Engineer: The target is a condensation domain-containing protein from Agrococcus, possibly just one domain of it: MRLELPLPGDWYALPVGEPDARTRIRRFAEEVHGTADARAVDRIRLRRRLHLALAHAERGRAQQLHLGRALDGGAPLPASIAVYPGIAVSIAADASPRAVMDALVPLVLRAAHEPHGGSAVAGPDDRVLETPRSLVLRRPTIERVDDADLGVLPTLRVDYWVTVPGERHAMLVHAVAPETPFAALLRDLFDEIVVGARFASDSPLAAELRA

The starting minibinder is: SMSKEEIKKLIKKFFPEMSDEEIDELLKAFDDDDGDDEEIYKKLKELQEEMMDYVDKTEDPKTKKILRFVFIKLALSLGEKYLKKKGLFDIFFI

The two are predicted to dock like this:
Amino acid sequence: MRLELPLPGDWYALPVGEPDARTRIRRFAEEVHGTADARAVDRIRLRRRLHLALAHAERGRAQQLHLGRALDGGAPLPASIAVYPGIAVSIAADASPRAVMDALVPLVLRAAHEPHGGSAVAGPDDRVLETPRSLVLRRPTIERVDDADLGVLPTLRVDYWVTVPGERHAMLVHAVAPETPFAALLRDLFDEIVVGARFASDSPLAAELRA
Amino acid sequence: SMSKEEIKKLIKKFFPEMSDEEIDELLKAFDDDDGDDEEIYKKLKELQEEMMDYVDKTEDPKTKKILRFVFIKLALSLGEKYLKKKGLFDIFFI
Repeated sequence: MRLELPLPGDWYALPVGEPDARTRIRRFAEEVHGTADARAVDRIRLRRRLHLALAHAERGRAQQLHLGRALDGGAPLPASIAVYPGIAVSIAADASPRAVMDALVPLVLRAAHEPHGGSAVAGPDDRVLETPRSLVLRRPTIERVDDADLGVLPTLRVDYWVTVPGERHAMLVHAVAPETPFAALLRDLFDEIVVGARFASDSPLAAELRA
Repeated sequence: SMSKEEIKKLIKKFFPEMSDEEIDELLKAFDDDDGDDEEIYKKLKELQEEMMDYVDKTEDPKTKKILRFVFIKLALSLGEKYLKKKGLFDIFFI
């Protein structure tokens, strides 16, 4: 099962798990900065940042990584969204979104208590969002992140745990942006993207190979 | 990016109590390379609060969705120089 995100404007999909990633990243850096020798340092810096982002996403076994470029009308969008396989829950009941969510919440909160992460306690802006086919646990935080070029930055991070219809499983959508004075508008944008997501089956060939 | 004329038209549409002079002063403040970063941050945050209040008072869910996209576009356009000055247009995360 794959999430299809309704991304508004221009986004660049990094080629997670693809053998031609180096070529695609080089072409993207040329699209952004051009090919002039005077811009070579800018292209090298961007390629380095993209390879670091891709390596991080691959270590977490991300299925997708999207980098925001601009919204419709050209306003720059400094944001990223990654999609991870997430976690399975062990429940005896049916795989209803509510049953999965009820089992999921304590697992997510327990994992956040461990030394690798976010808050161990439900935050004041945590919400369960409803979609036609799913329930979504949204957990926004502001965290300090060590950026290779800019140092330590306050960063908006929003985790969306999305129940997968008919499965005892929730996927993780991880949205990131720099902390800005309009962080609530950015969170609302991410909410709209995730709430509007669709579930797509595997390709016919991939499904056949699994069988 | 939206032009200053497009931005002014949208602000007048959604915040009609704001005079042309107030809008022009706001646009000048956000376009000022030498402006006080903390003052610009405060003004953008205050505008966000008014935008969120407008969305909260809107009953129709489809209209709320449209407003959120319009308002984030407007906020990013107004904050473009602030974001550029802080180096926040580059790709960062995860």

Where do they meet?

Analyst: Binder helices 3 and 4 cover the target's P181 and F182, the helix bearing L185, D188 and E192, and the loop around L71 and P76. The binder's C-terminal tail lies near target R49 and L67. Every structure here is computed, and every effect on binding is a prediction from the modelled interface, not a measurement.

Engineer: Is predicted binding tighter or looser after K45E/F71L in the binder?

Analyst: Looser. Position 45 still rests on target P181, and 71 still grazes L185, so the swapped residues' contacts explain little. Elsewhere, binder R68 loses its salt bridge to D188, and I72 trades target L71 and L186 for L189. The start remains the running best.

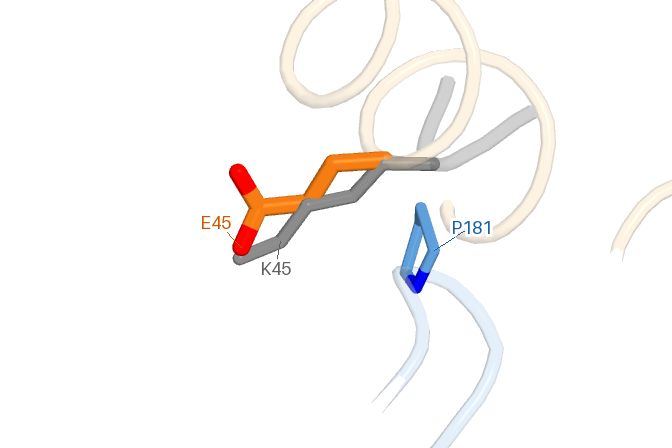
K45E beside target P181, with the old side chain gray, the new one orange and target residues blue. Only one of the repeated predictions is pictured each time, with dashes for its possible hydrogen bonds; the text counts only contacts that most of the models share.

Engineer: Is E80R/Y82F a predicted gain or loss?

Analyst: Seemingly a loss. Binder E80 lies against target P76, whereas arginine finds no steady partner. Phenylalanine at 82 only brushes P181, as tyrosine does. Binder R68 also lets go of D188, so the cost may be partly indirect.

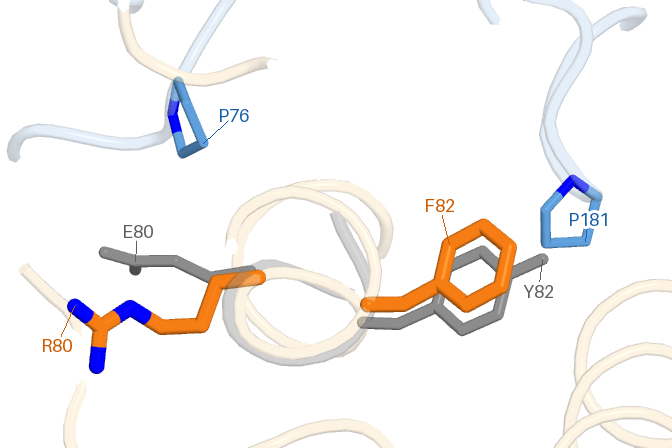
E80R/Y82F with target P76 and P181.

Engineer: Would L44N/M51L/K65N/F69W be expected to bind less well than the running best?

Analyst: Yes, much less well. Binder N44 adds target F182, L51 settles on L185, and W69 adds E192 to P8 and L189, while the shorter N65 nearly loses E192. The whole binder shifts, perhaps to accommodate tryptophan, though no swap is isolated.

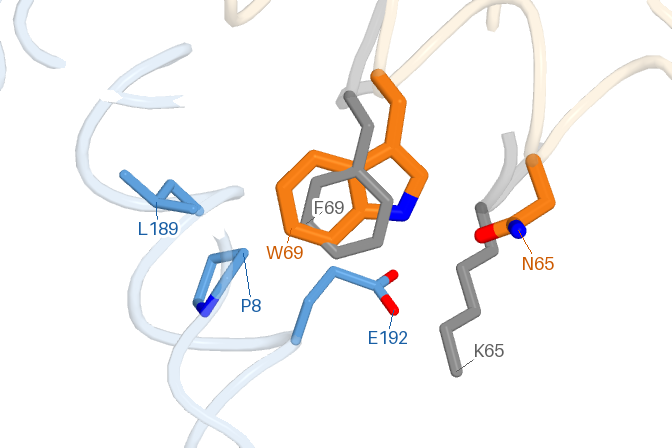
F69W and K65N with target P8, L189 and E192.

Engineer: Would the model prefer F71L/S77A/K85N/F89D for engaging the target?

Analyst: No, the running best is predicted to bind better. Binder positions 71, 77 and 85 have little or no contact either way. D89 keeps target P76 but offers a charge to a nonpolar ring, plausibly a poor match. The tail also loses F92's contact with target L153 and I91's backbone hydrogen bond to R49.

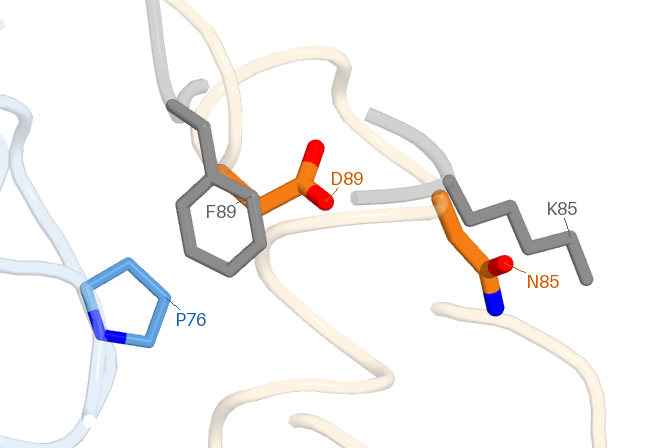
F89D and K85N with target P76.

Engineer: If the binder carried Y41H/L76E/F93L/I94V, would predicted binding get stronger?

Analyst: No, it would weaken sharply. Binder H41 loses tyrosine's hydrogen bond to target E179 and its packing on T180. E76 abandons leucine's hydrophobic partners, target L71 and F182, for A75 and L77. The tail rearranges, with L93 and V94 making backbone hydrogen bonds to target S80 and R157, apparently too little to compensate.

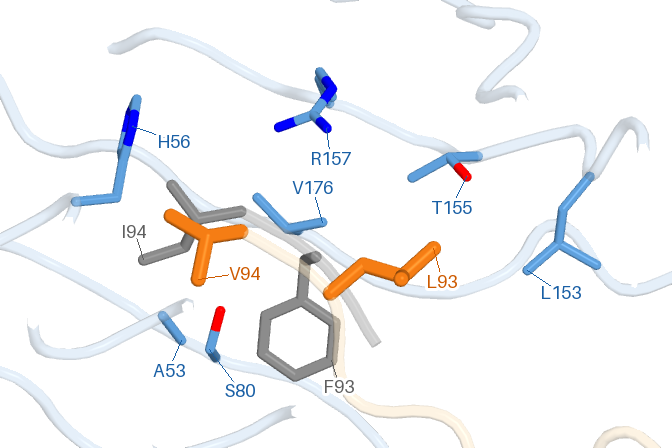
I94V and F93L with target A53, H56, S80, T155 and R157.

Engineer: In deciding what to keep, should we expect I72V/A75F to bind worse than the running best?

Analyst: Yes, far worse. Binder V72 keeps target L71 and L185 and exchanges L186 for L189. F75 adds L185 to alanine's contact with F182. A large ring may crowd a spot that suits a methyl group, but the contacts alone don't account for the drop.

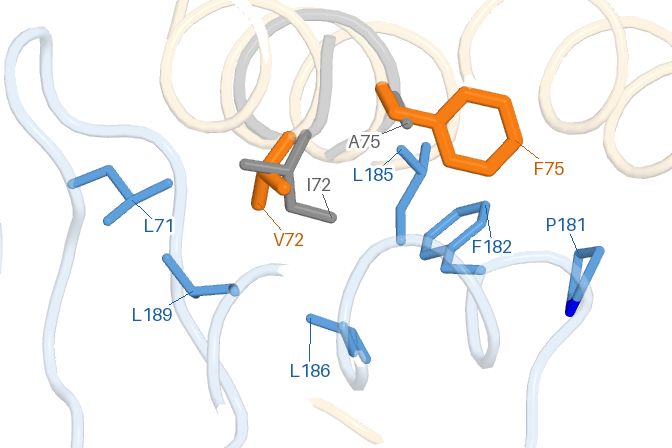
I72V/A75F with target L71, F182, L185, L186 and L189.

Engineer: Tighter or looser in the model with K65M/R68H/I72Q/F89I?

Analyst: Looser. Binder M65 leaves target E192, and H68 makes hydrogen bonds to D188 and E192 where arginine makes salt bridges. Polar Q72 touches only L189 in place of isoleucine's leucine cluster, and I89 leaves P76. Losing both positive charge and hydrophobic packing probably contributes.

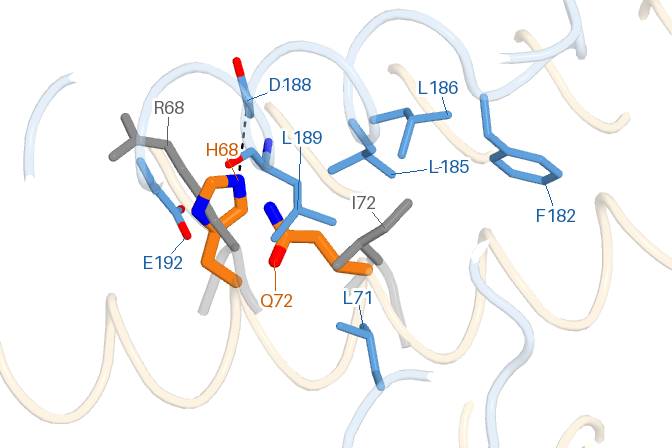
I72Q and R68H with target L71, L185, L186, D188, L189 and E192.

Engineer: Does K73M/E80V/L83I/I94Y come out as a gain or a loss?

Analyst: A large predicted loss. Binder M73 keeps target L71 but loses D72, whose backbone lysine can hydrogen-bond to. V80 retains P76, while I83 leaves F182. Y94 has no steady contact, whereas isoleucine nestles against target H56, L65 and A82, so the tail's end may be poorly anchored.

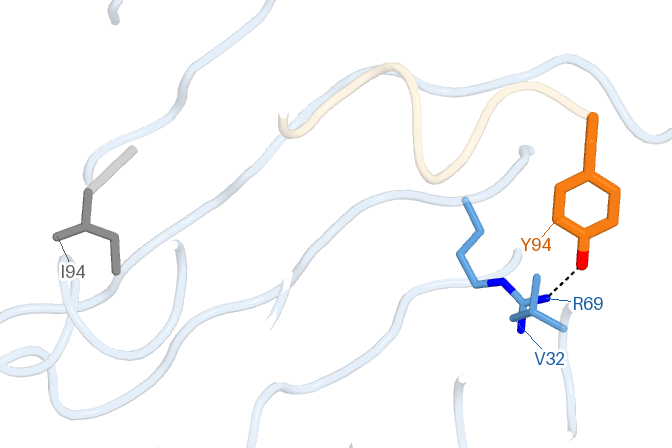
I94Y with target V32 and R69, the old binder laid onto the new pose.

Engineer: Is Y41F/M51G/E80S/I91L predicted to bind less well than the running best?

Analyst: Yes, by a wide margin. Binder F41 lacks the hydroxyl that bonds to target E179, and it loses T180 too. G51 and S80 make no steady contact, and glycine tends to destabilize helices. L91 moves from target R49 and L67 to L150 and L153. Binder Q48 also drops its hydrogen bond to P181, suggesting that helix 3 sits less securely.

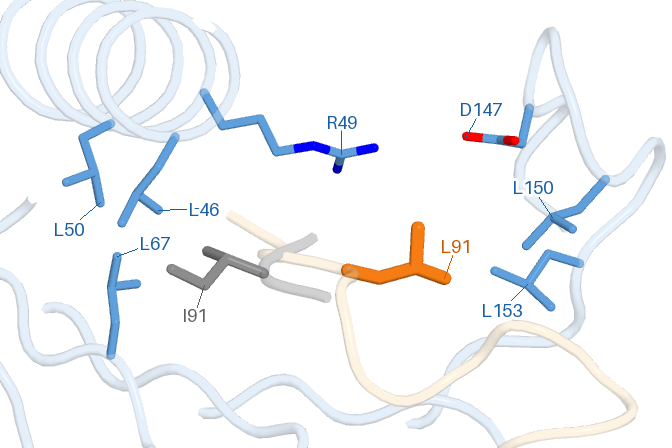
I91L with target R49, L67, L150 and L153.

Engineer: Would G35A/Y82W be preferred over the running best?

Analyst: Yes, it is predicted to bind better and becomes the running best, so both swaps carry forward. Binder Y82 only skims target P181, whereas tryptophan's broader ring lies against T180 and P181. Aromatic rings pack well on proline, which makes this the likelier cause. Position 35 has no steady target contact either way, though alanine could help by stiffening its loop.

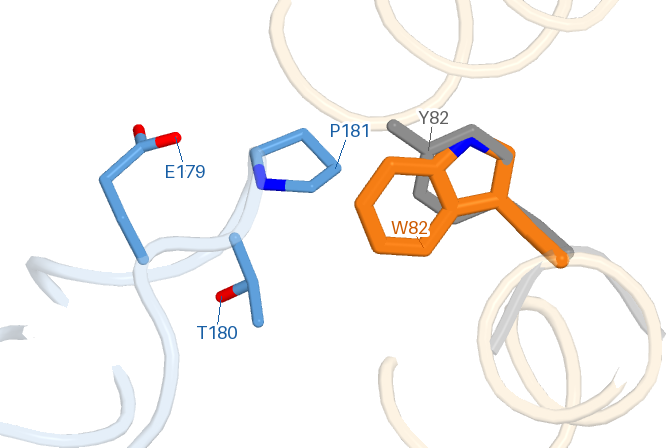
Y82W with target E179, T180 and P181.

Engineer: With L44Q/L83A added, would modelled binding get stronger?

Analyst: No, it would weaken greatly. Binder Q44 keeps target P181 and adds F182, but brings a polar amide to a nonpolar surface. A83 loses leucine's contact with F182, and binder M51 slips off L185. Less hydrophobic cover in this area is a reasonable explanation.

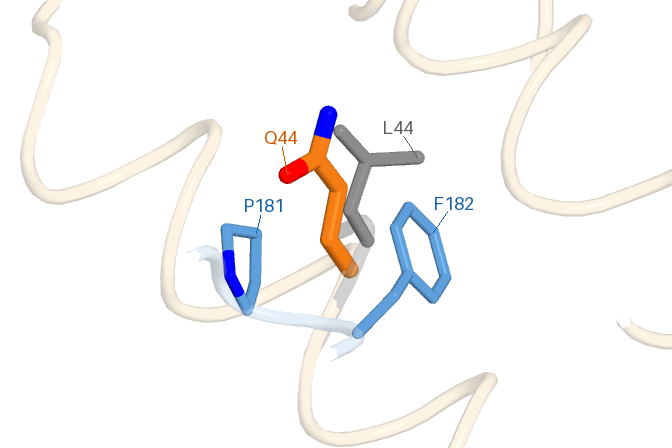
L44Q with target P181 and F182.

Engineer: Should we expect L76E/E80M/F92M/F93Y to bind worse than the running best?

Analyst: Yes, much worse. Binder F92 and F93 make only glancing contacts in the running best. M92 reaches target F28, L46 and P78, Y93 reaches T155 and P178, and M80 moves from P76 to P78. However, E76 again gives up target L71 and F182. Both mutants with that glutamate fare badly, pointing to a misplaced charge without proving it.

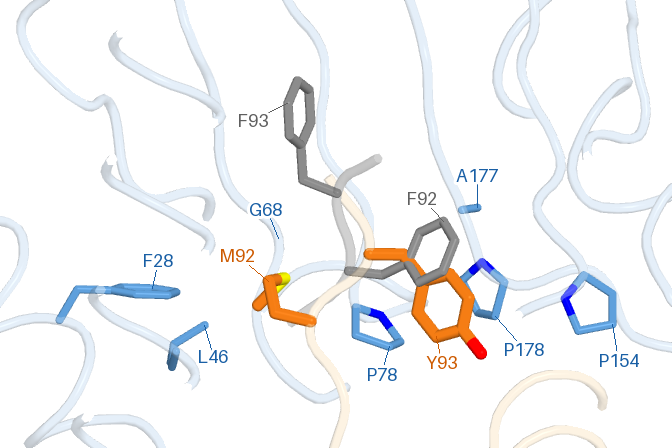
F93Y and F92M with target F28, L46, P78, A177 and P178.

Engineer: Tighter or looser predicted binding with I72V/L83I/F89A/F92M?

Analyst: Neither, really, so the running best stays. Binder V72 holds target L185 and L186, exchanging L71 for L189, and I83 keeps F182. A89 nearly loses P76, while M92 gains L50 and L67, perhaps offsetting that. Valine is tolerable at 72 here, which casts more suspicion on A75F in the earlier pair.

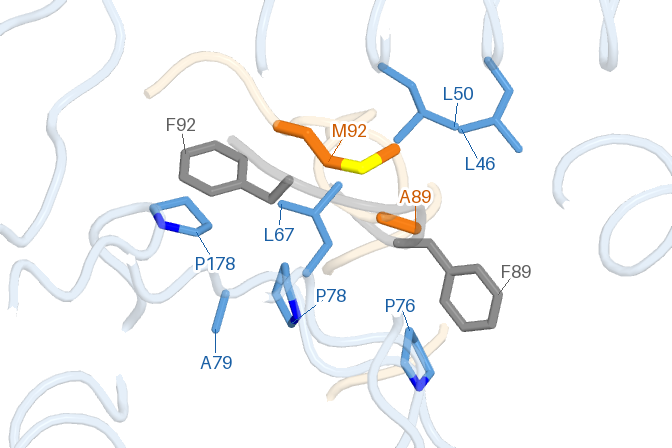
F92M and F89A with target L50, L67 and P76.

Engineer: Is L44V/K65Q/F71H/F92L a gain or a loss in the prediction?

Analyst: Seemingly a heavy loss. Binder V44 adds target F182, H71 closes on L185 and L92 on L67, while uncharged Q65 leaves E192. The unchanged binder Q48 loses its hydrogen bonds to the backbone of P181 and A183. That may outweigh the new packing, though which swap disturbs it is unclear.

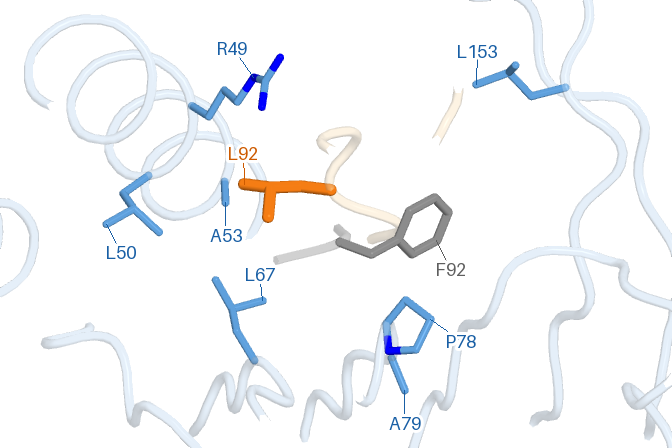
F92L with target R49, L50, L67 and P78.

Engineer: Would R68K/F89L/F92Y/F93Q be expected to bind less well than the running best?

Analyst: No, better, and all its swaps carry into the new running best. Binder F92 merely grazes target L67, but Y92 sits among F28, L46, L50, L67, P78 and A79 and hydrogen-bonds to the backbone of G68. Q93 replaces a loosely held ring, bonding to target T155 and, through backbone, S80. The neighbouring binder D90 gains bonds to H33 and R49. L89 keeps target P76, and K68 keeps the E192 salt bridge but not the one to D188. The better-seated tail probably drives the gain, though no single swap can claim it.

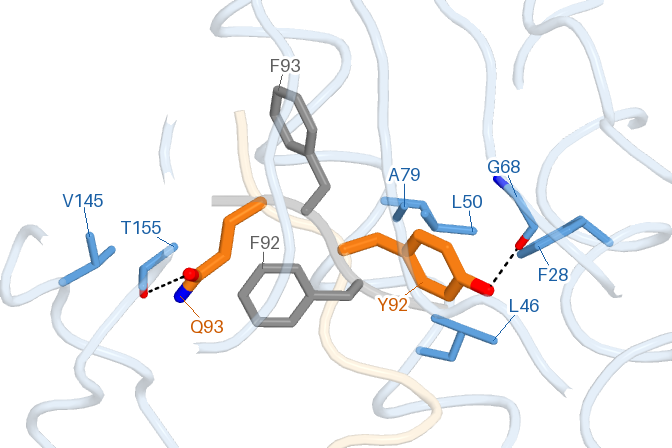
F92Y and F93Q with target F28, L46, L50, G68, A79, V145 and T155.

Engineer: Would the model prefer Q48N/M52I/I72S/K73R?

Analyst: No, the running best is predicted to bind far better. Binder Q48 hydrogen-bonds to the target backbone at P181, A183, A184 and L185, and asparagine, one carbon shorter, loses all of those bonds. I52 drops target D188, S72 leaves L185, L186 and L189, and R73 only brushes the loop at L71 and D72. The binder shifts, consistent with losing polar and hydrophobic anchors together.

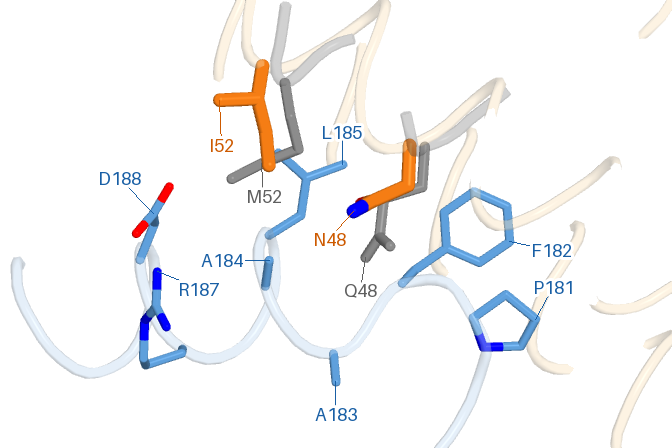
Q48N and M52I with target P181, F182, A183, A184, L185 and D188.

Engineer: If the binder carried I72L/L76R, would predicted binding strengthen?

Analyst: No, it would weaken. Binder L72 keeps isoleucine's partners and adds target L71. R76 retains F182 and bonds to the backbone of target P76, but loses L71, while binder F69 leaves L189 and E192. As with glutamate, a charge at 76 may suit this hydrophobic patch poorly, though the change at 72 could contribute.

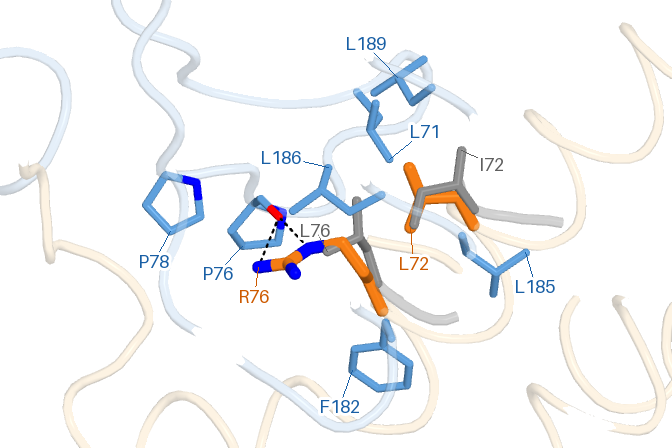
I72L/L76R with target L71, P76, F182, L185, L186 and L189.

Engineer: Which design is best overall?

Analyst: The one carrying G35A/R68K/Y82W/F89L/F92Y/F93Q, which is predicted to bind better than the start and has a confidently modelled interface: SMSKEEIKKLIKKFFPEMSDEEIDELLKAFDDDDADDEEIYKKLKELQEEMMDYVDKTEDPKTKKILKFVFIKLALSLGEKWLKKKGLLDIYQI

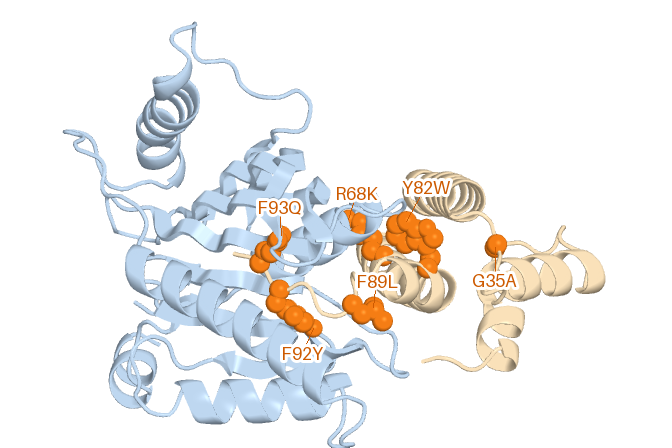
The whole final complex, with the target pale blue, the binder pale orange and side chains that differ from the start as orange spheres.

Engineer: So what does this target want from a binder?

Analyst: Swaps come in groups, so the advice for each position is an inference. Around target E179 to L185, the predictions favor binder Y41 with its hydroxyl, Q48 with the reach to bond to backbone, and a broad ring such as W82 on P181. They favor nonpolar side chains over target F182 and the nearby leucines: leucine at binder 44 and 76, isoleucine or valine at 72, and a small residue at 75. Positive charges at binder 65 and 68 suit the acidic D188 and E192.

In the tail, they favor Y92 filling the hydrophobic pocket by target L46, L50 and L67 while bonding to G68, with binder D90 and Q93 making polar contacts and I94 resting on H56. They disfavor charge at binder 76, polar residues at 44 or 72, a shorter side chain at 48, and added bulk at 69, 75 or 94. Extra contacts alone are no guide, since several mutants gain them and still bind worse in the model.